Designing a nanobody against archaeal ribosomal protein uL13

The target is the archaeal large ribosomal subunit protein uL13, possibly just one domain of it.

Target sequence: MTVIDGTDLVLGRMSSHIAKRLLNGEKIDLVNAERVVIIGREESATQKFRKRIELAQKGNPEKGPKYPRMPDKIVKLSIRGMLPFKKSRGRKAFENLKTHIGVPKELEKENMETVEEAKKDLERQYIRMAKLSRQLGARWH

Starting nanobody: EVQLVESGGGLVQAGGSLRLSCVASGIDLDDFNFAWYRQPPGNERDWVATIAFDLGLYADSVKGRFTVSRDNAKNTLYLQMNSLEPEDTATYYCWDALFFIWGQGTLVTVSS

In silico complex, binder last:
Amino acid sequence: MTVIDGTDLVLGRMSSHIAKRLLNGEKIDLVNAERVVIIGREESATQKFRKRIELAQKGNPEKGPKYPRMPDKIVKLSIRGMLPFKKSRGRKAFENLKTHIGVPKELEKENMETVEEAKKDLERQYIRMAKLSRQLGARWH
Amino acid sequence: EVQLVESGGGLVQAGGSLRLSCVASGIDLDDFNFAWYRQPPGNERDWVATIAFDLGLYADSVKGRFTVSRDNAKNTLYLQMNSLEPEDTATYYCWDALFFIWGQGTLVTVSS
Repeated sequence: MTVIDGTDLVLGRMSSHIAKRLLNGEKIDLVNAERVVIIGREESATQKFRKRIELAQKGNPEKGPKYPRMPDKIVKLSIRGMLPFKKSRGRKAFENLKTHIGVPKELEKENMETVEEAKKDLERQYIRMAKLSRQLGARWH
Repeated sequence: EVQLVESGGGLVQAGGSLRLSCVASGIDLDDFNFAWYRQPPGNERDWVATIAFDLGLYADSVKGRFTVSRDNAKNTLYLQMNSLEPEDTATYYCWDALFFIWGQGTLVTVSS
């Protein structure tokens, strides 16, 4: 079992790293999902997610699953998208993933990994998942 | 707005090669991950390959024959298809793994 700290990790790069390890059979807990970042301008990123949520509200099942607003669910969906989910190995890999807002009590004493190759570039604009999710209407403790 | 536009499809003889392109707009490729799917005539869409930041994943039916790549400067994804077989005949779609958005598709026909 591996605990990865999502703080300052870029969503897409972090998701690909995690997906690879899940496909190799690892069990992974991603913590601090609300501290994951998306590269880009804040308003542009928020608008893209709003547009995607509106699509799901119109009830077209061929357009994919209902899109989440919570930080841990968005991160989990991003990782799911990289797995061959219709295949047995993709489903089994996804079952080994847990994502969390903050750090659950039962994981507080675990050693936490980071993913250096997924760390945000200091010079690029970004939005944190927490801020994005709040702008989409999500609330949590 | 996020859009994906595929191109490069066509008619090719068995054993031949094609290179498909998918141009993304409204999204930066650097930090997003994508997949190629195909839909044979009269069948469901089937996963072909996933292109992640530093990794390509392939369906068993295309492994060793197909290669994915990206050119982030051109916001373009590629699917190189070699040793094509008639069973590869399908409409090929690129697909965004974060937003679950499809392109319009490009038809590949492989004749015997």

Numbering runs sequentially along each chain, without an antibody scheme. All structures and binding outcomes here are computed, and none has been measured.

The starting design uses all three binding loops. In CDR1, Asp31 forms salt bridges with target Arg13 and Arg124. CDR2 lies against the target helix carrying Ser16, Lys20 and Leu23, while the hydrophobic CDR3 meets target Leu11, Phe49, Leu77 and Gly81. Swaps are made in the nanobody, and each design is compared with the parent sequence, the best so far.

1. What does p.Phe53Met/p.Phe99Gln/p.Phe100Tyr do? Phe53 rests on target Arg13, Phe99 on target Lys48, Phe49 and Arg52, and Phe100 on target Pro65, Leu77 and Gly81. Result: Computed binding drops sharply, and the parent stays. No reliable pose emerges. Losing two aromatic rings may be costly, but no single swap can be blamed.

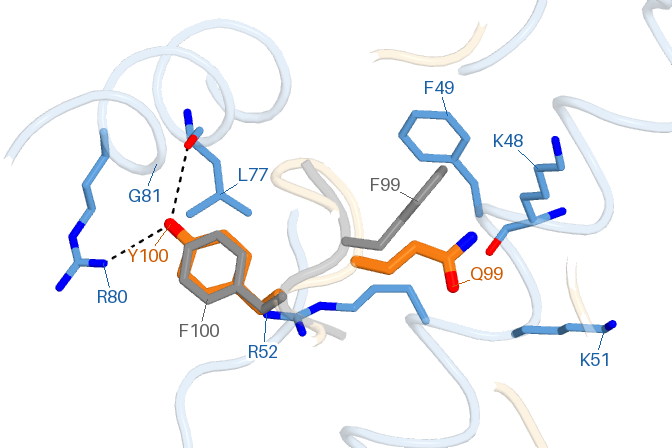
p.Phe100Tyr/p.Phe99Gln near target Phe49, Arg52 and Leu77, with old side chains gray, new ones orange and target residues blue. Throughout, dashed lines are the polar contacts of just the one model drawn; only those that persist from model to model count as bonds in the text.

2. How does p.Ile27Glu/p.Phe53Leu/p.Trp95Tyr fare? Ile27 has no lasting contact, Phe53 meets target Arg13, and Trp95 covers target Gly81. Result: The set is predicted to be damaging and is dropped. Leu53 reaches target Arg13 and Glu117, but Tyr95 only grazes Gly81, the pose shifts, and Leu55 leaves target Lys20. The smaller side chains may seat the nanobody less well.

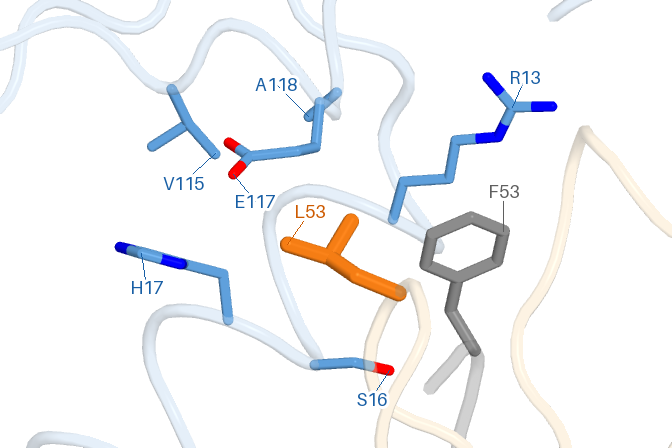
p.Phe53Leu beside target Arg13, Ser16 and Glu117.

3. What follows from p.Phe53Tyr/p.Ala97Ile? Phe53 lies against target Arg13, and Ala97 against target Gly81. Result: Computed binding holds level, so the parent remains. Both contacts persist, and Tyr53 adds a backbone hydrogen bond to target Ser16. Gains elsewhere may be offset by Trp95 leaving Gly81 and Phe99 losing its hydrogen bond to target Arg52.

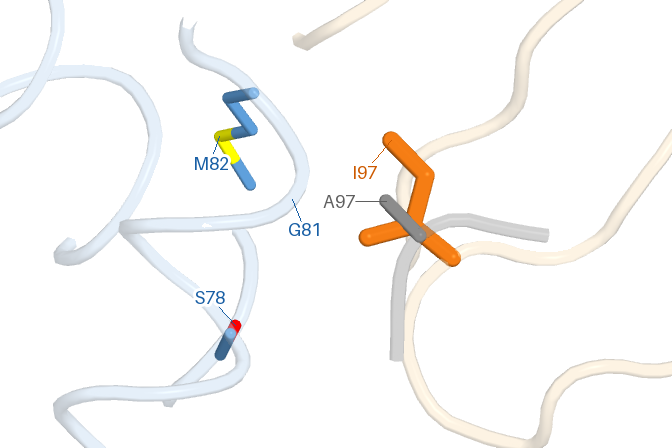
p.Ala97Ile beside target Ser78, Gly81 and Met82.

4. What about p.Asp31Glu/p.Leu98Ile? Besides its salt bridges, Asp31 touches target Val10 and Ile39. Leu98 contacts target Leu11 and Phe49, with a backbone hydrogen bond to Tyr67. Result: Computed binding goes down, and neither swap is kept. Glu31 retains both bridges, whereas Ile98 trades Phe49 and Tyr67 for target Ile38. Branching nearer the backbone may suit this spot poorly.

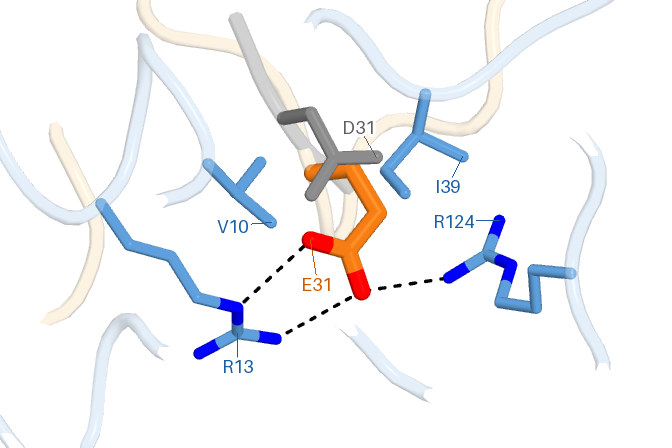
p.Asp31Glu among target Arg13, Ile39 and Arg124.

5. How does p.Ile27Val/p.Asp28Gly/p.Asp31Phe compare? Ile27 makes no stable contact, Asp28 brushes target Arg124, and Asp31 pairs with target Arg13 and Arg124. Result: The prediction is severe damage, with no dependable pose, and the parent stands. Removing two acids beside these arginines while adding a bulky ring is a plausible cause.

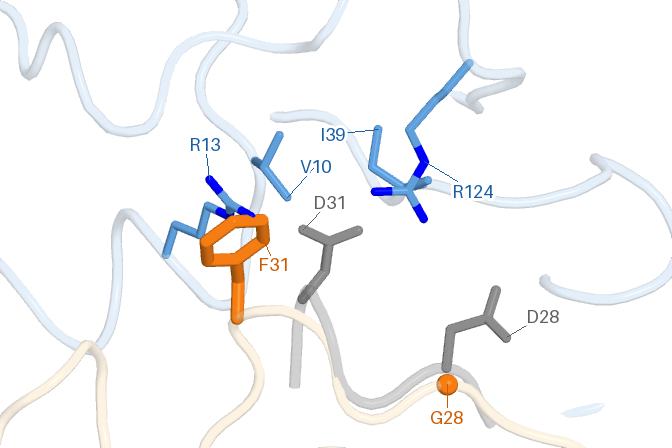
p.Asp31Phe/p.Asp28Gly, laid onto the parent's pose, near target Arg13 and Arg124.

6. What happens with p.Asp31Glu/p.Ala52Gly/p.Ala97Val? Asp31 bridges the two target arginines, Ala52 touches target Ser16, and Ala97 meets target Gly81. Result: Computed binding goes up, and this becomes the parent sequence. Glu31 keeps both bridges, Gly52 skims target Ser16 and Met82, and Val97 stays on Gly81. Less bulk at 52 and more at 97 may improve the fit, though the contacts hardly explain the gain.

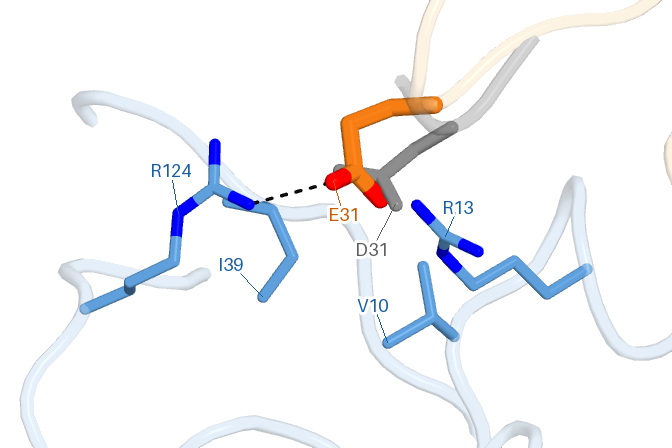
p.Asp31Glu with target Val10, Arg13, Ile39 and Arg124.

7. What does p.Gly52Gln/p.Leu55Pro/p.Phe99Tyr bring? Gly52 lies near target Ser16 and Met82, Leu55 covers target Ala19, Lys20 and Leu23, and Phe99 leans on target Lys48 and Phe49. Result: Computed binding falls steeply, leaving the parent in place. No convincing pose is found. Glutamine may crowd the interface, and proline may distort CDR2.

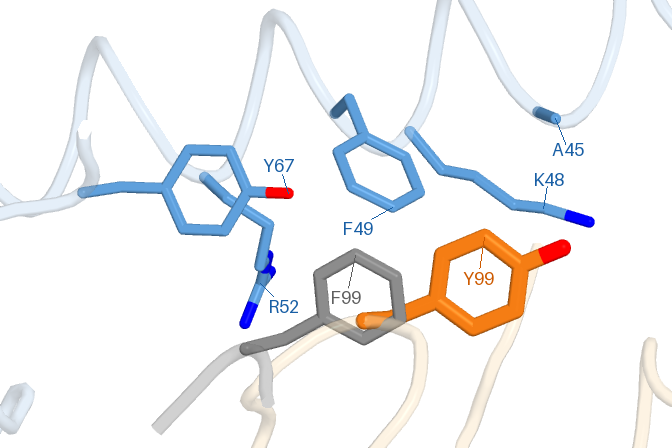
p.Phe99Tyr near target Lys48, Phe49 and Arg52.

8. How does p.Tyr58Leu/p.Phe100Gly turn out? Tyr58 grazes target Arg89, while Phe100 contacts target Arg52 and Leu77. Result: The pair is predicted to be advantageous and is carried forward. Neither new residue makes much contact, but Glu31 now lies against both its target arginines, and Phe32 meets target Ile38. Shedding bulk may let the loops settle differently.

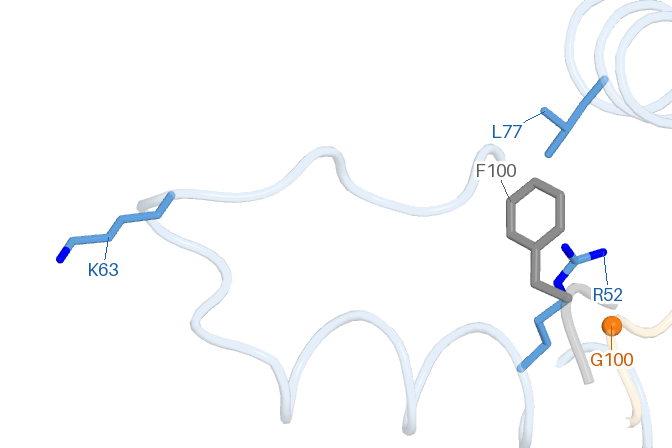
p.Phe100Gly near target Arg52 and Leu77.

9. What comes of p.Asp30Glu/p.Glu31Asp/p.Phe53Tyr? Asp30 forms a salt bridge with target Arg124, Glu31 with both Arg13 and Arg124, and Phe53 touches target Gly12, Arg13 and Ser16. Result: Computed binding is about the same, and the parent is retained. Glu30 pairs with Arg13, Asp31 holds both bridges, and Tyr53 stays on Arg13. Preserving charge and ring probably preserves the fit.

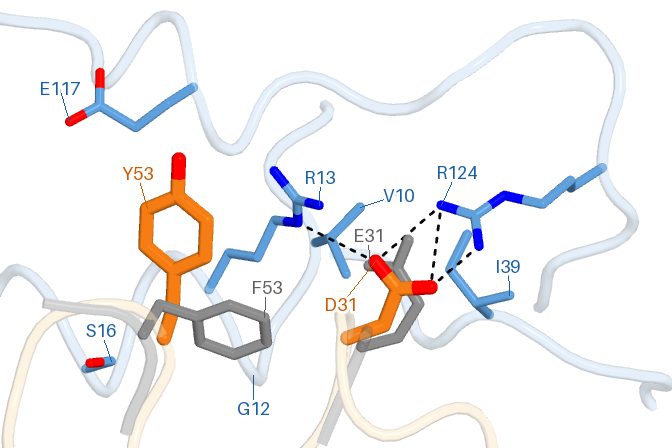
p.Glu31Asp/p.Phe53Tyr around target Arg13, Ser16 and Arg124.

10. What is the effect of p.Asp28Trp/p.Leu57Trp/p.Leu98Pro? Asp28 pairs with target Arg124, and Leu57 touches target Leu23. Leu98 contacts target Leu11, Ile38 and Phe49, and its backbone bonds to Arg52 and Tyr67. Result: Computed binding declines, so the swaps are discarded. Both tryptophans find new contacts, but Pro98 gives up leucine's partners for target Leu77 and Ser78. That loss, with the Asp28 bridge, may outweigh the additions.

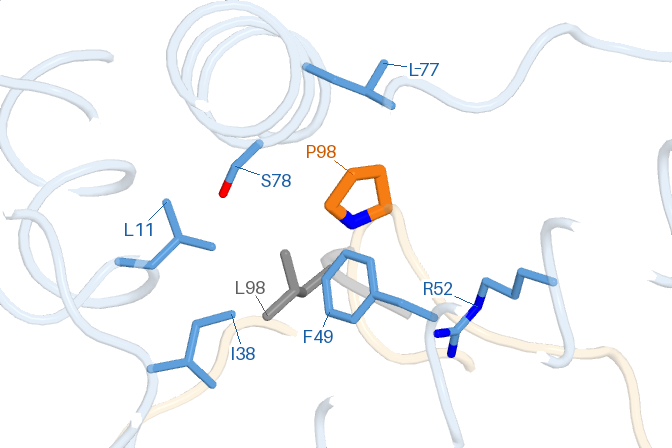
p.Leu98Pro among target Leu11, Phe49, Leu77 and Ser78.

11. Where does p.Glu31Leu/p.Leu57Gln/p.Gly100Arg lead? Glu31 bridges target Arg13 and Arg124 and touches Ile39, Leu57 meets target Leu23, and Gly100 skims target Arg52. Result: The swaps are predicted to be tolerated, without displacing the parent. Leu31 keeps only Ile39, Gln57 stays on Leu23, and Arg100 reaches target Leu77, close to the like-charged Arg80. The bridges at 31 seem dispensable here, perhaps because nearby acids remain.

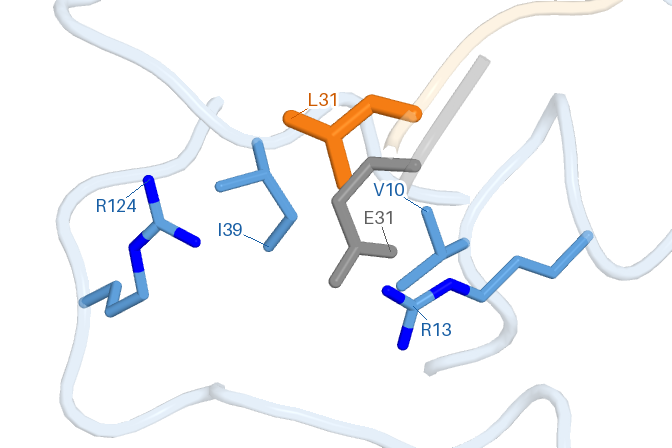
p.Glu31Leu near target Arg13, Ile39 and Arg124.

12. What does p.Leu29Ile/p.Phe32Tyr/p.Gly100Gln change? Leu29 has no regular partner, Phe32 rests on target Ile38, and Gly100 barely reaches target Arg52. Result: Computed binding rises, giving a new parent sequence. Ile29 and Tyr32 contribute little contact, while Gln100 hydrogen-bonds to Arg52 and lies against target Leu77. Its neutral amide plausibly suits this basic area, although Leu98 loses its own bond to Arg52 and no swap is isolated.

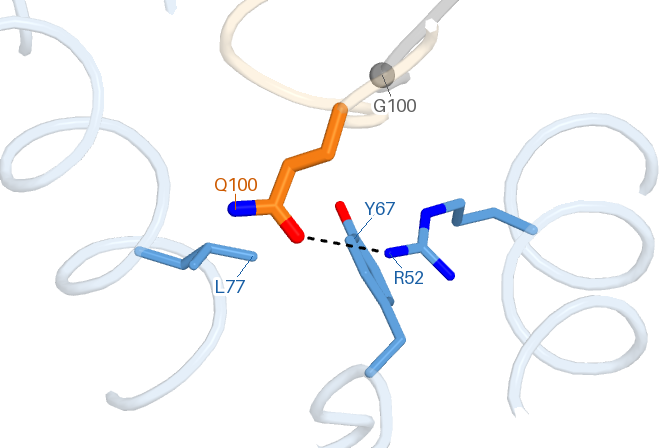
p.Gly100Gln with target Arg52, Tyr67 and Leu77.

13. How does p.Asp28Glu/p.Tyr32Phe/p.Val97Ile do? Asp28 now lacks a steady partner, Tyr32 brushes target Ile38 and Ile39, and Val97 sits on target Ser78, Gly81 and Met82. Result: Computed binding is essentially unchanged, and the parent stays. Ile97 matches valine's contacts, Phe32 rests on Ile38, and Glu28 bridges to target Arg124. That arginine already has two acidic partners, so a third may add little.

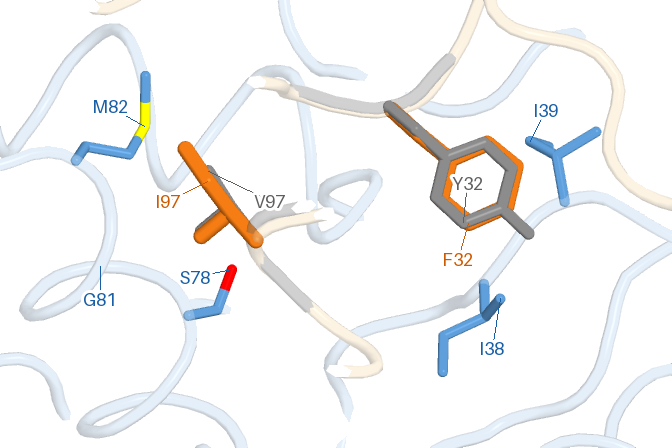
p.Val97Ile/p.Tyr32Phe near target Ile38, Gly81 and Met82.

14. What happens under p.Gly52Arg/p.Asp54Glu/p.Leu98Ser? Gly52 skims target Ser16 and Met82, Asp54 makes backbone hydrogen bonds with target Ser16 and Lys20, and Leu98 contacts target Leu11 and Phe49. Result: The set is predicted to be highly damaging and is rejected. No trustworthy pose forms. Arginine may not fit at 52, and serine is probably too small and polar to replace leucine.

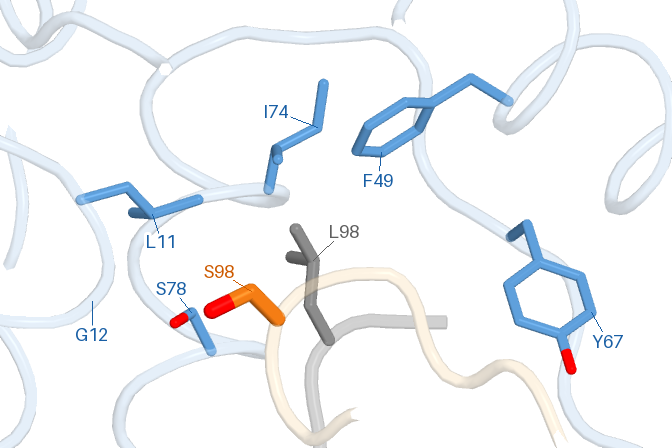
p.Leu98Ser near target Leu11, Phe49 and Tyr67.

15. What about p.Tyr32Trp/p.Phe53Tyr? Tyr32 lightly touches target Ile38 and Ile39, and Phe53 lies on target Gly12, Arg13 and Ser16. Result: Down goes computed binding, and the parent holds. Trp32 meets Ile38, but Tyr53 loses Gly12, and Asp30 and Asp54 each lose a backbone hydrogen bond. Since Tyr53 appears in two tolerated designs, tryptophan's bulk is the likelier cause.

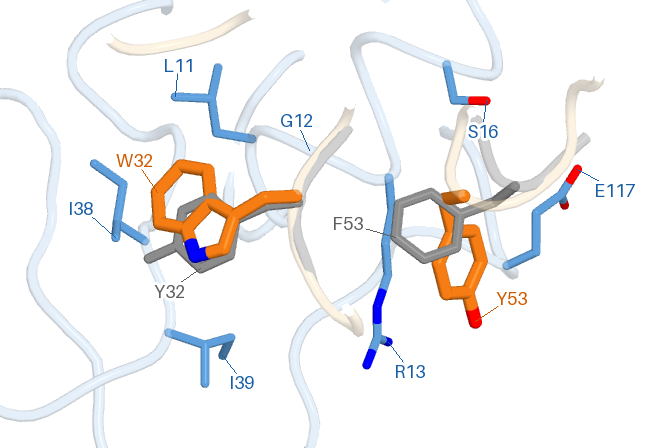
p.Phe53Tyr/p.Tyr32Trp near target Gly12, Arg13 and Ile38.

16. How does p.Asp30Lys/p.Phe99Trp fare? Asp30 has a backbone hydrogen bond to target Arg13 and a salt bridge to Arg124, while Phe99 contacts target Lys48 and Phe49. Result: The pair is predicted to be tolerated but is not adopted. Lys30 keeps the backbone bond while placing a like charge near Arg124. Trp99 adds packing on target Arg52, which may compensate.

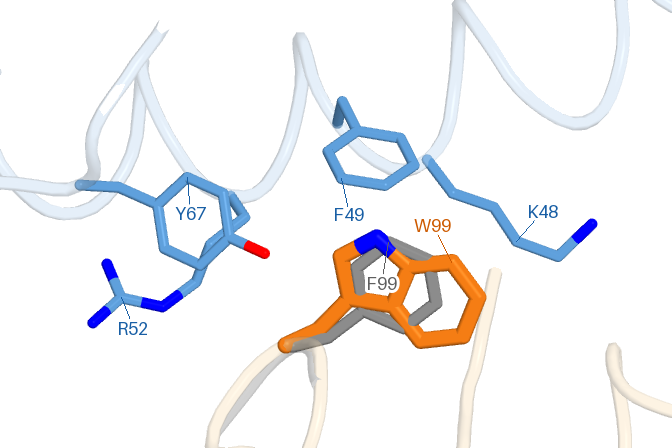
p.Phe99Trp against target Lys48, Phe49 and Arg52.

17. What does p.Ile27Asn/p.Asn33Ile/p.Phe99Met do? Ile27 grazes target Lys48, Asn33 hydrogen-bonds to the backbone of target Gly12, and Phe99 rests on target Lys48 and Phe49. Result: Computed binding goes far down, and the parent is kept. Met99 preserves phenylalanine's contacts and Asn27 bonds to Lys48, but Ile33 cannot make the side-chain bond to Gly12. Asp30 and Thr50 also lose hydrogen bonds, suggesting that Asn33 helps hold a polar network together.

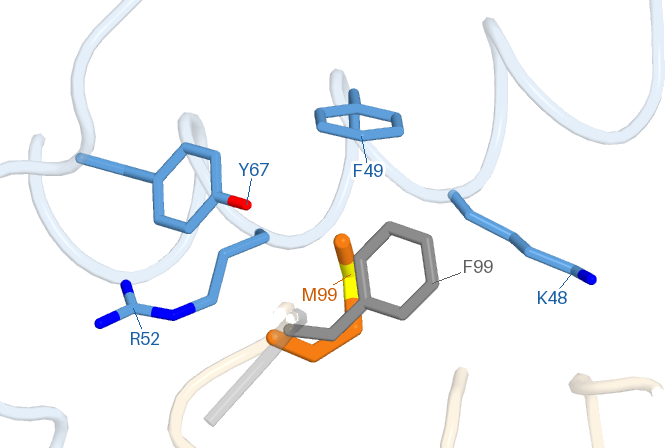
p.Phe99Met against target Lys48, Phe49 and Arg52.

The best overall is design 12, with computed binding far above the start and a confidently predicted interface. It carries p.Leu29Ile/p.Asp31Glu/p.Phe32Tyr/p.Ala52Gly/p.Tyr58Leu/p.Ala97Val/p.Phe100Gln.

Final nanobody: EVQLVESGGGLVQAGGSLRLSCVASGIDIDEYNFAWYRQPPGNERDWVATIGFDLGLLADSVKGRFTVSRDNAKNTLYLQMNSLEPEDTATYYCWDVLFQIWGQGTLVTVSS

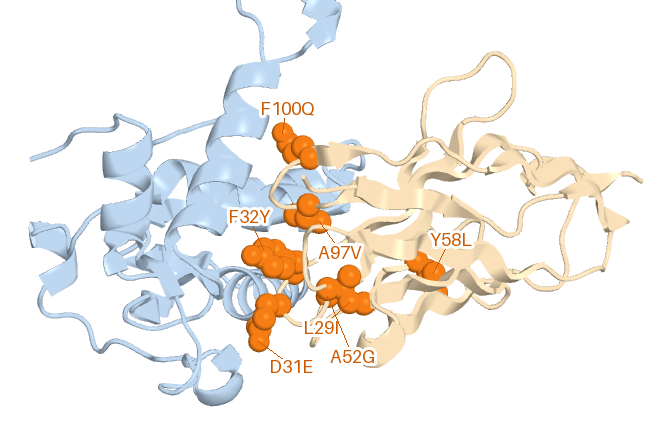
The final complex, with the target pale blue, the nanobody pale orange and side chains changed from the start as orange spheres.

What does this target want from a binder? With the caution that swaps always come in groups, the predictions favor a hydrophobic CDR3: Trp95 and valine or isoleucine at 97 over target Gly81, Leu98 against target Leu11 and Phe49, and phenylalanine or tryptophan at 99 beside target Lys48. Position 100 needs no ring, and glutamine there can reach target Arg52.

In CDR1, they favor Asn33 bonding to target Gly12, and acids at 30 and 31 facing target Arg13 and Arg124, though either acid can be lost in some combinations. In CDR2, they favor a tiny residue at 52, Phe53 on target Arg13, and Leu55 along the helix bearing target Lys20.

The predictions argue against replacing Leu98 or Asn33, putting long side chains at 52, proline at 55 or tryptophan at 32, and stripping several CDR1 acids at once.